Changing a minibinder against a Massilia DUF2795 protein

The starting design is a 92-residue helical minibinder, and its target is a DUF2795 domain-containing protein from Massilia, possibly just one domain of it.

Target sequence: MEHSNPIQIQKYLKGVDYPANKAQLIENARRLGADDNVCASLEQLPDDEFDTPAQVSKAFSGPSSDAVDSDEQGARPH

Starting design: PKFDEKEFEKKVQKLTQIPLFYNLAINALSYMYNYIDAIEKGLSKKEQKKRKNQALGAAEFLKIAREAAKDDPEIAKNLEDLIKMIEDYLNQ

Computed backbone of the complex, before any changes:
């Protein structure tokens, strides 16, 4: 199952001070006992900076895709 | 008083079909987690107040969502319940 429950992800992000970057999310998750699968999922997030918790969880919700690259200015997805 | 995280999470899950509202509720949940964490760990009063303000701000966005949802009474009530749980805990 590649899906991650956005609520479960937020439990691994307790204590993160937003805005935060990806490395800060991963460090926090590891401190709270996240395994390599959770950390790899955080590594795969399309953005490198996150202003709010929901921005992190949005990538884990799945089908709400952040628009196919062709629909946006294309500056965000790397 | 304790915050009923499971009841709050259950109400957040009811919003999964409306991604905008779900995301706002996820923010509220996460900021409530962070505030409760600061209280439990006995972090500084400055840190506790910062996290409380973040949670209150998330509640304000839920109020905006509730107004946007007034055509869907079940969703609007669910959002109202989330707002009340947050405010009841933070304003004690």
């Amino acid at each position: 199952m590649e899906h991650s429950n956005p609520i479960q992800i937020q439990k691994y992000l307790k204590g993160v001070d937003y805005p935060a970057n990806k490395a800060q999310l991963i460090e926090n998750a590891r401190r709270l006992g996240a395994d390599d699968n959770v950390c790899a999922s955080l590594e795969q997030l399309p953005d490198d900076e996150f202003d709010t918790p929901a921005q992190v969880s949005k990538a884990f919700s799945g089908p709400s895709s952040d628009a196919v690259d062709s629909d946006e200015q294309g500056a965000r997805p790397h | 008083p304790k915050f009923d995280e499971k009841e709050f999470e259950k109400k957040v899950q009811k919003l999964t079909q409306i991604p905008l509202f779900y995301n706002l509720a996820i923010n509220a949940l996460s900021y409530m987690y962070n505030y409760i964490d600061a209280i439990e760990k006995g972090l500084s009063k400055k840190e506790q107040k910062k996290r409380k303000n973040q949670a209150l701000g998330a509640a304000e966005f839920l109020k905006i969502a509730r107004e946007a949802a007034k055509d869907d009474p079940e969703i609007a009530k669910n959002l109202e319940d989330l707002i009340k749980m947050i405010e009841d805990y933070l304003n004690q």

The binder's second helix supplies most of the interface, lying against the target's Pro6, Ile7, Gln10, Pro53 and Ala54 and reaching the loop from Lys14 to Val16. Its first helix meets target Ile7 and Lys11, and its third forms a salt bridge with target Asp17.

Every structure and binding outcome here is computed by a prediction model, not measured. Each step alters the binder and compares the result with the working design, the best version up to that point.

Step 1. P19A replaces a proline in the binder's second helix that has no steady contact with the target. Is this variant predicted to bind more strongly? Prediction: no, it appears to bind far more weakly. The model cannot place it on the target with confidence. The contacts don't explain this, though the rigid proline may help set the start of the helix.

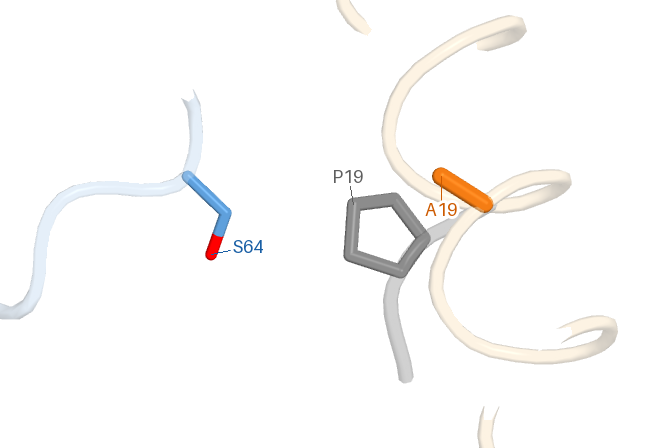
P19A laid onto the earlier design's pose near target Ser64, with the old side chain gray, the new one orange and the target blue. The close-ups each come from a single predicted structure, whose polar contacts are dashed; some don't hold up in repeat predictions, and the text doesn't count them.

Step 2. L29Y puts a tyrosine in the second helix, where Leu29 rests against target Ile7. Pick the word for its expected binding: stronger or weaker? Prediction: weaker, by a wide margin. No reliable binding arrangement emerges. Leucine is a good hydrophobic partner for isoleucine, and a long ring with a polar tip probably does not fit the same space.

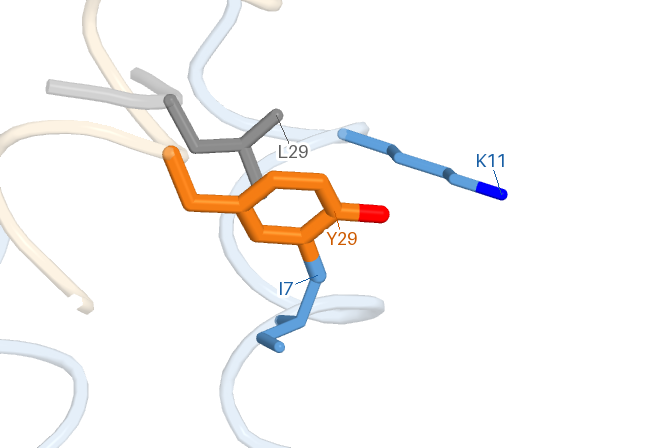
L29Y with target Ile7 and Lys11.

Step 3. Y31E swaps the binder's Tyr31, which lies against target Pro53, for glutamate. Does that affect modelled binding? Prediction: it seems to, and binding weakens greatly. The variant's position on the target becomes uncertain. Aromatic rings stack well on proline, and a charged carboxylate is likely a poor substitute for that flat face.

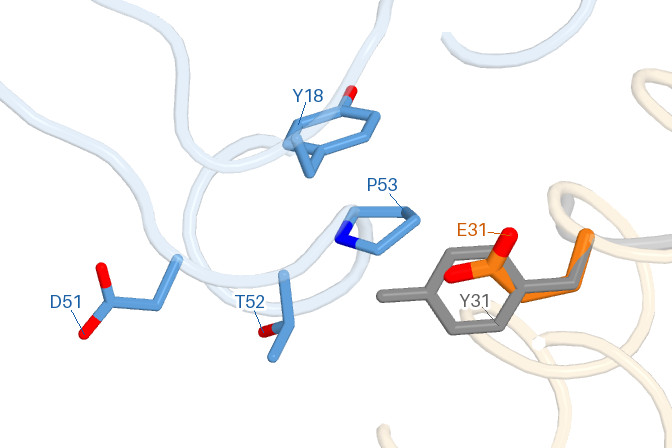
Y31E laid onto the earlier design's pose, with target Tyr18, Asp51, Thr52 and Pro53.

Step 4. I26V trims one carbon from the binder's Ile26, which touches target Pro6, Gln10 and Ala54. True or false: the variant is no longer expected to bind as well as the working design. Prediction: true, it binds much less well. The model finds no convincing way to dock it. Such a large response to a small trim suggests that this central position needs isoleucine's full reach.

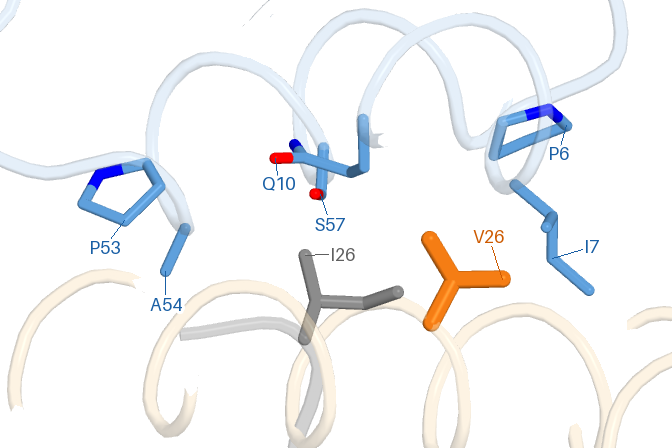
I26V among target Pro6, Ile7, Gln10, Pro53, Ala54 and Ser57.

Step 5. E9A shortens Glu9 in the binder's first helix, a residue that leans on target Ile7 and forms a salt bridge with target Lys11. Is the variant predicted to bind more strongly? Prediction: no, it appears far weaker. It has no dependable placement on the target. Alanine gives up both charge and length, and either could matter.

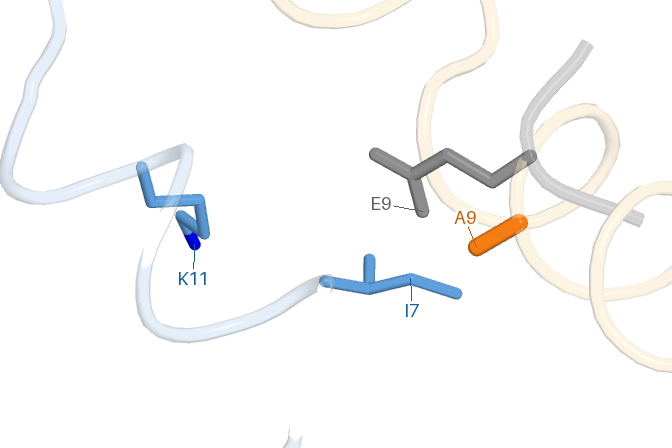
E9A with target Ile7 and Lys11.

Step 6. Q13M turns the binder's Gln13, another neighbor of target Ile7, into methionine. Is modelled binding stronger or weaker? Prediction: weaker. Met13 still touches Ile7, but the binder's Ile26 loses contact with target Pro6. The greasier side chain finds no new partner, and it may nudge the central packing out of place.

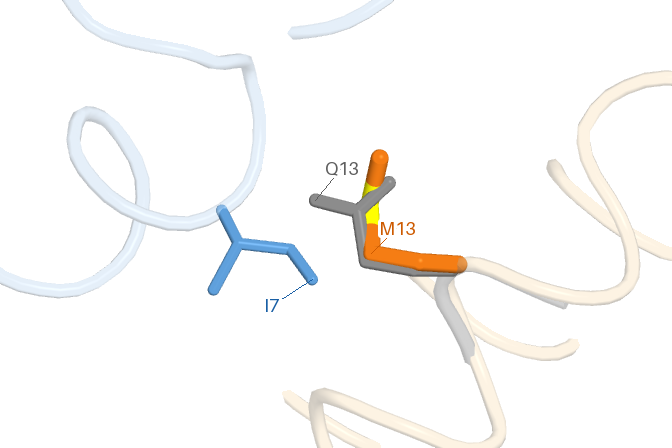
Q13M beside target Ile7, with the old binder laid onto the new pose.

Step 7. E9D keeps the negative charge but takes one carbon from the binder's Glu9, the partner of target Ile7 and Lys11. Does this affect expected binding? Prediction: it seems to, with a steep drop. The model cannot settle on a bound arrangement. Charge alone appears insufficient, perhaps because it takes glutamate's length to lie along Ile7 and still reach Lys11.

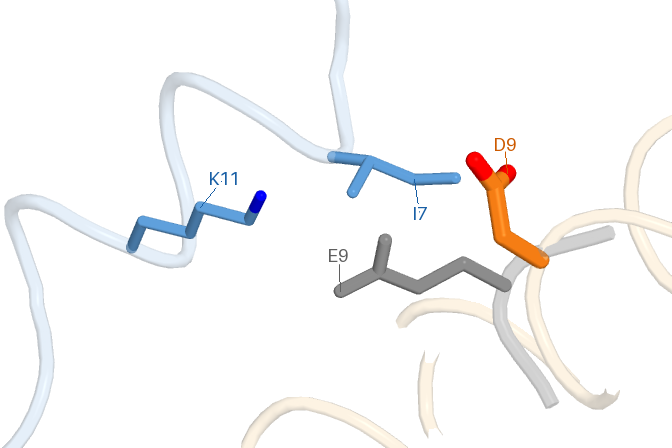
E9D laid onto the earlier design's pose, with target Ile7 and Lys11.

Step 8. Y22F removes the hydroxyl from the binder's Tyr22, which sits against target Pro6 from the second helix. True or false: predicted binding now falls short of the working design's. Prediction: false, it binds better. Phe22 keeps Pro6 and adds target Ser57 and Lys58. The binder's Ile26 gains target Pro53 and Ser57, and its Thr16 gains Pro6, although its Asn27 stops packing against target Ala54. Without a polar tip to accommodate, the ring seems to let the surfaces close more snugly. Y22F enters the working design.

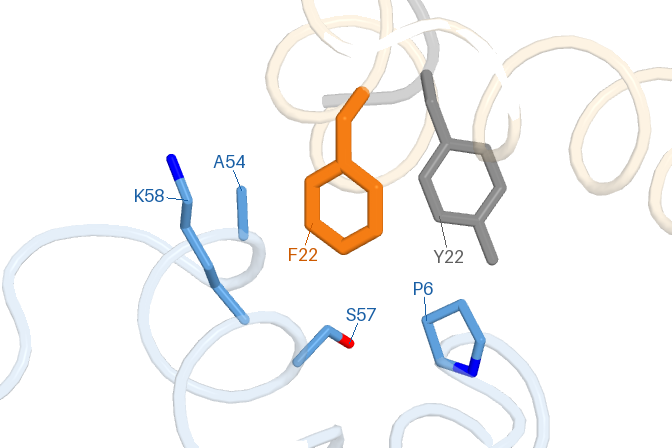
Y22F with target Pro6, Ala54, Ser57 and Lys58, the old binder laid onto the new pose.

Step 9. Q13Y and I26T come together. The binder's Gln13 touches target Ile7, while its Ile26 now spans target Pro6, Gln10, Pro53, Ala54 and Ser57. Is the pair predicted to bind more strongly? Prediction: no, it appears to bind more weakly. Tyr13 keeps Ile7 and adds target Asn5, but Thr26 retains only Gln10 and Ala54. A smaller, more polar residue at 26 is a plausible cause, in line with I26V, though the two changes cannot be separated.

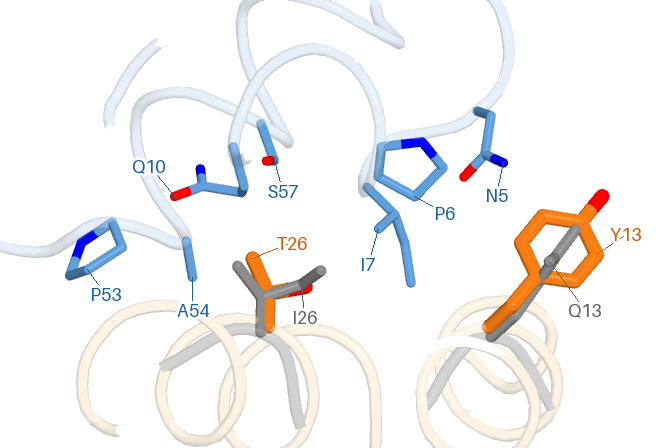
Q13Y and I26T with target Asn5, Pro6, Ile7, Gln10, Pro53, Ala54 and Ser57.

Step 10. F22N puts a small amide in place of the binder ring that covers target Pro6, Ser57 and Lys58. Which word fits its expected binding, stronger or weaker? Prediction: weaker. Asn22 has no lasting contact with the target, and the binder's Asn27 packing against target Ala54 again does not make up the difference. This site appears to favor a broad nonpolar surface, which asparagine lacks.

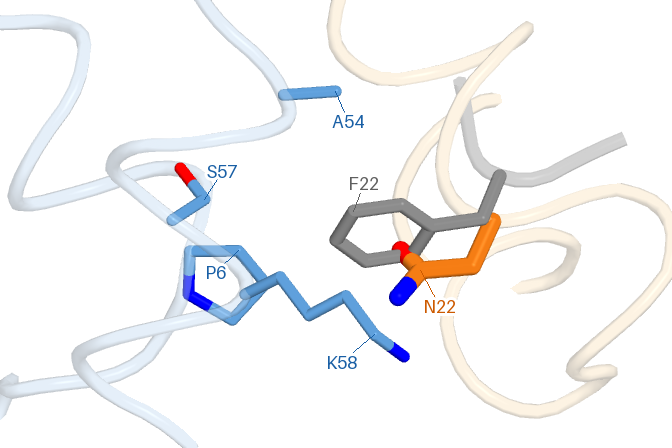
F22N with target Pro6, Ala54, Ser57 and Lys58.

Step 11. T16I makes the binder's Thr16, a first-helix contact for target Pro6, larger and more hydrophobic. Does that affect modelled binding? Prediction: it doesn't appear to. Ile16 touches both Pro6 and target Ile7, yet the added contact brings no clear gain. The position seems to accept either branched side chain, and the working design keeps threonine.

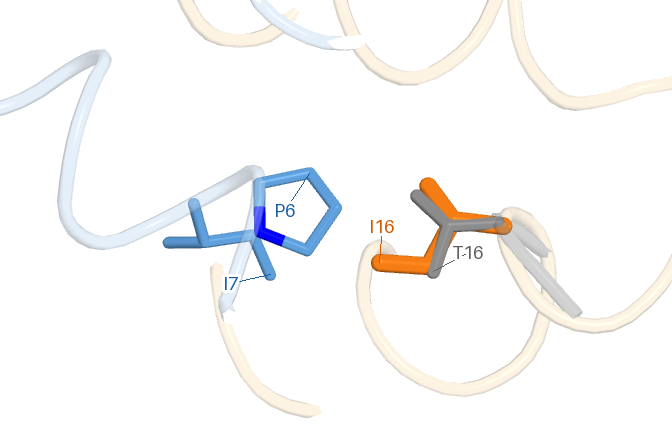
T16I with target Pro6 and Ile7.

Step 12. S30A takes the hydroxyl off the binder's Ser30, which hydrogen-bonds to target Gln10 and touches target Pro53. True or false: the variant is expected to bind less well than the working design. Prediction: false, it binds about as well. Ala30 keeps the Pro53 contact without the hydrogen bond. That bond may be worth little, or alanine's liking for helices may offset its loss. Serine stays.

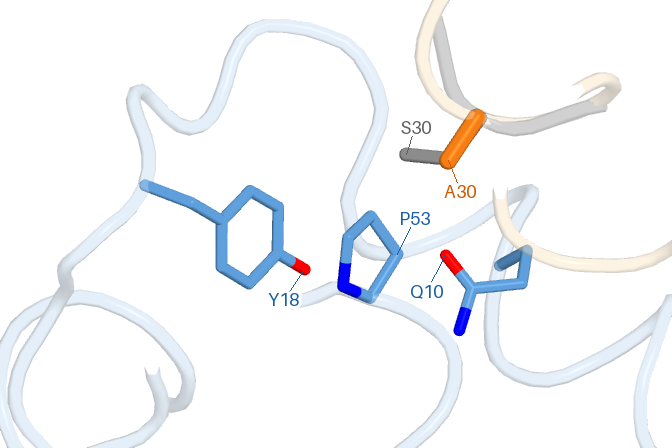
S30A with target Gln10, Tyr18 and Pro53.

Step 13. N23A and E47K are made together. The binder's Asn23 rests on target Ala54, and its third-helix Glu47 sits near target Asp17, another negative charge. Is this variant predicted to bind more strongly? Prediction: yes, it appears to. Ala23 only grazes Ala54, while Lys47 forms a salt bridge with Asp17. The binder's Asn27 also packs against Ala54, and its Arg51 gains a hydrogen bond to the backbone of target Gly15. Turning repulsion into attraction is a reasonable explanation, but neither change is tested alone. Both join the working design.

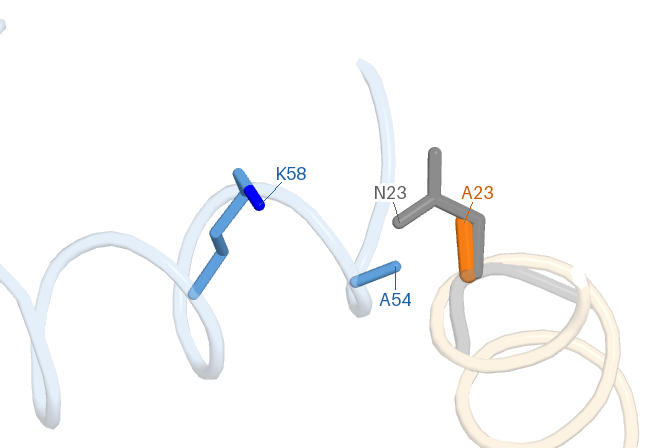
N23A with target Ala54 and Lys58.

Step 14. P1S replaces the binder's first residue, a loop proline with no steady target contact. Stronger or weaker, as modelled? Prediction: stronger. Ser1 makes no steady contact either, so the interface offers no explanation for the gain. P1S is carried forward.

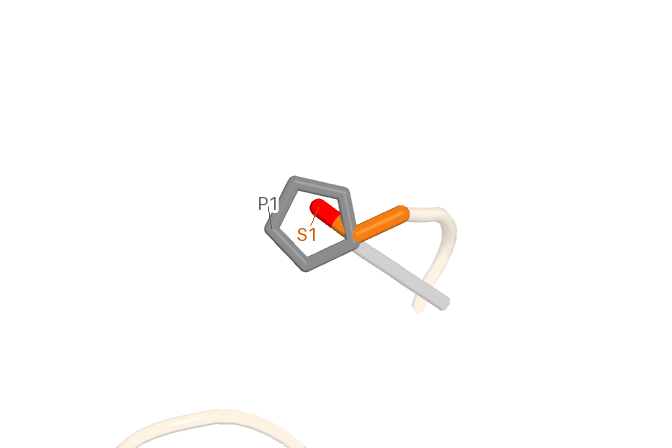
P1S, with no target residue close enough to be drawn.

Step 15. K6E and Q54K alter the binder's Lys6 in the first helix and Gln54 in the third, neither of which is in regular contact with the target. Do they affect expected binding? Prediction: they don't appear to. Glu6 stays clear of the target, and Lys54 just brushes target Tyr18. Neither new charge finds a salt-bridge partner across the interface, which may be why little happens. The pair is not kept.

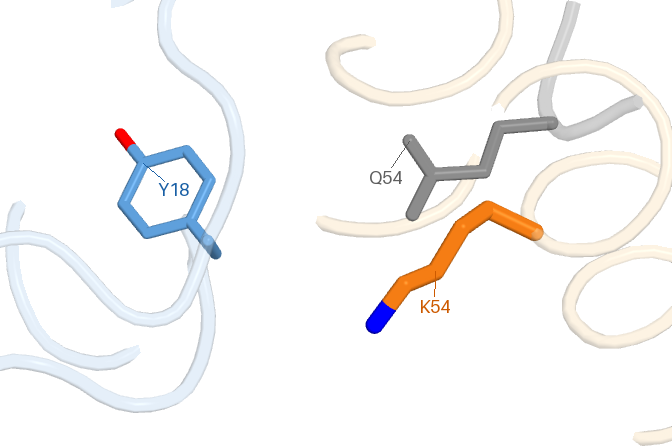
Q54K beside target Tyr18.

Step 16. E60D shortens the binder's Glu60, a third-helix residue with no lasting target contact. True or false: predicted binding no longer matches the working design's. Prediction: false, it binds about equally well. Asp60 also stays off the target. The swap that is so costly at position 9 seems harmless where there is no partner to reach. The working design keeps glutamate.

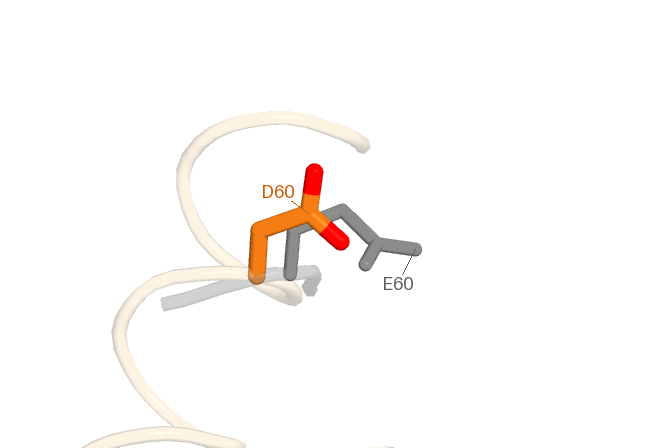
E60D, with no target residue near enough to show.

Step 17. E9W places a tryptophan where the binder's Glu9 meets target Ile7 and pairs with target Lys11. Is this variant predicted to bind more strongly? Prediction: no, it appears to bind much more weakly. The model gives no trustworthy picture of the complex. Taken with alanine and aspartate, this suggests that the position needs a negative charge at the right distance, and that bulk cannot stand in for it.

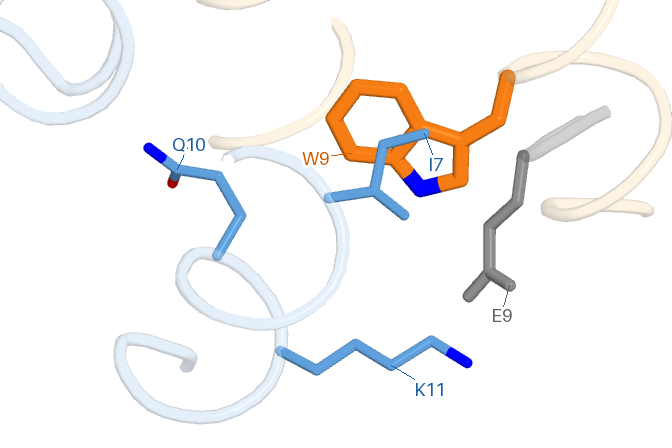
E9W with target Ile7, Gln10 and Lys11.

Step 18. K41Y and R51K are paired. The binder's Lys41, in the second helix, lies near the like-charged target Arg31. Its Arg51, in the third, hydrogen-bonds to the backbone of target Gly15 and forms a salt bridge with target Asp17. Is expected binding stronger or weaker? Prediction: weaker. Tyr41 removes the repulsion but makes no steady contact. Lys51 keeps the salt bridge and loses the hydrogen bond, while the binder's Lys47 loses its bridge to Asp17 and its Asn34 stops packing on Gly15. Arginine's forked tip may help organize this network, though the tyrosine could share the blame.

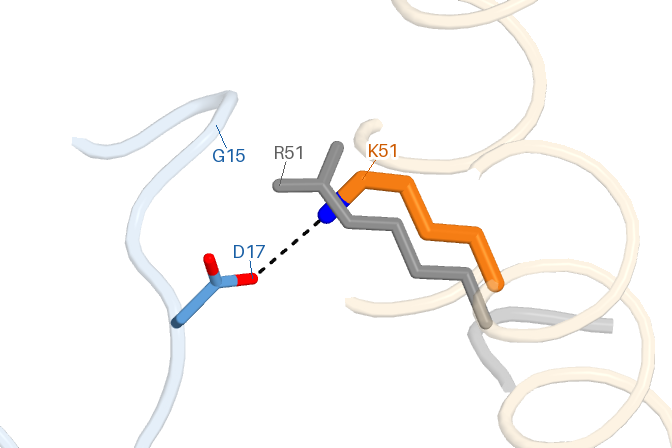
R51K with target Gly15 and Asp17.

The best design overall is the one from step 14, carrying P1S, Y22F, N23A and E47K. It is predicted to bind far better than the starting design, and its interface is modelled with confidence.

Final design: SKFDEKEFEKKVQKLTQIPLFFALAINALSYMYNYIDAIEKGLSKKKQKKRKNQALGAAEFLKIAREAAKDDPEIAKNLEDLIKMIEDYLNQ

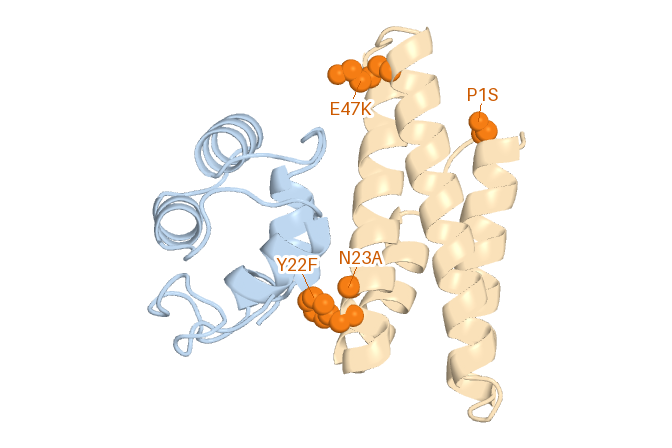
The whole final complex, with the target pale blue, the binder pale orange and side chains that differ from the start as orange spheres.

For this target, the predictions favor a closely fitted nonpolar center on the binder's second helix. That means phenylalanine at 22 against target Pro6, Ser57 and Lys58, isoleucine at 26 between target Pro6 and Pro53, leucine at 29 on target Ile7, and tyrosine at 31 on Pro53. Serine and alanine both suit position 30. The binder's Asn27 and Asn34 bond to the target's backbone, and its Tyr33 lies along target Gln10, Lys11 and Lys14, but these positions are untested.

Around that center, the predictions favor matched charges: glutamate at binder position 9 for target Lys11, and lysine at 47 and arginine at 51 for target Asp17, though the evidence for the last two comes from paired changes. In the final model, the binder's Glu5 also pairs with target Lys14.

The changes to avoid, as predicted, are shrinking the binder's Ile26, putting a tyrosine in place of Leu29, trading the rings at 22 or 31 for small polar or acidic side chains, and replacing Glu9, even with aspartate. Glutamine is favored over methionine at binder position 13, and the binder's Pro19 is best left alone, even though it makes no steady contact with the target.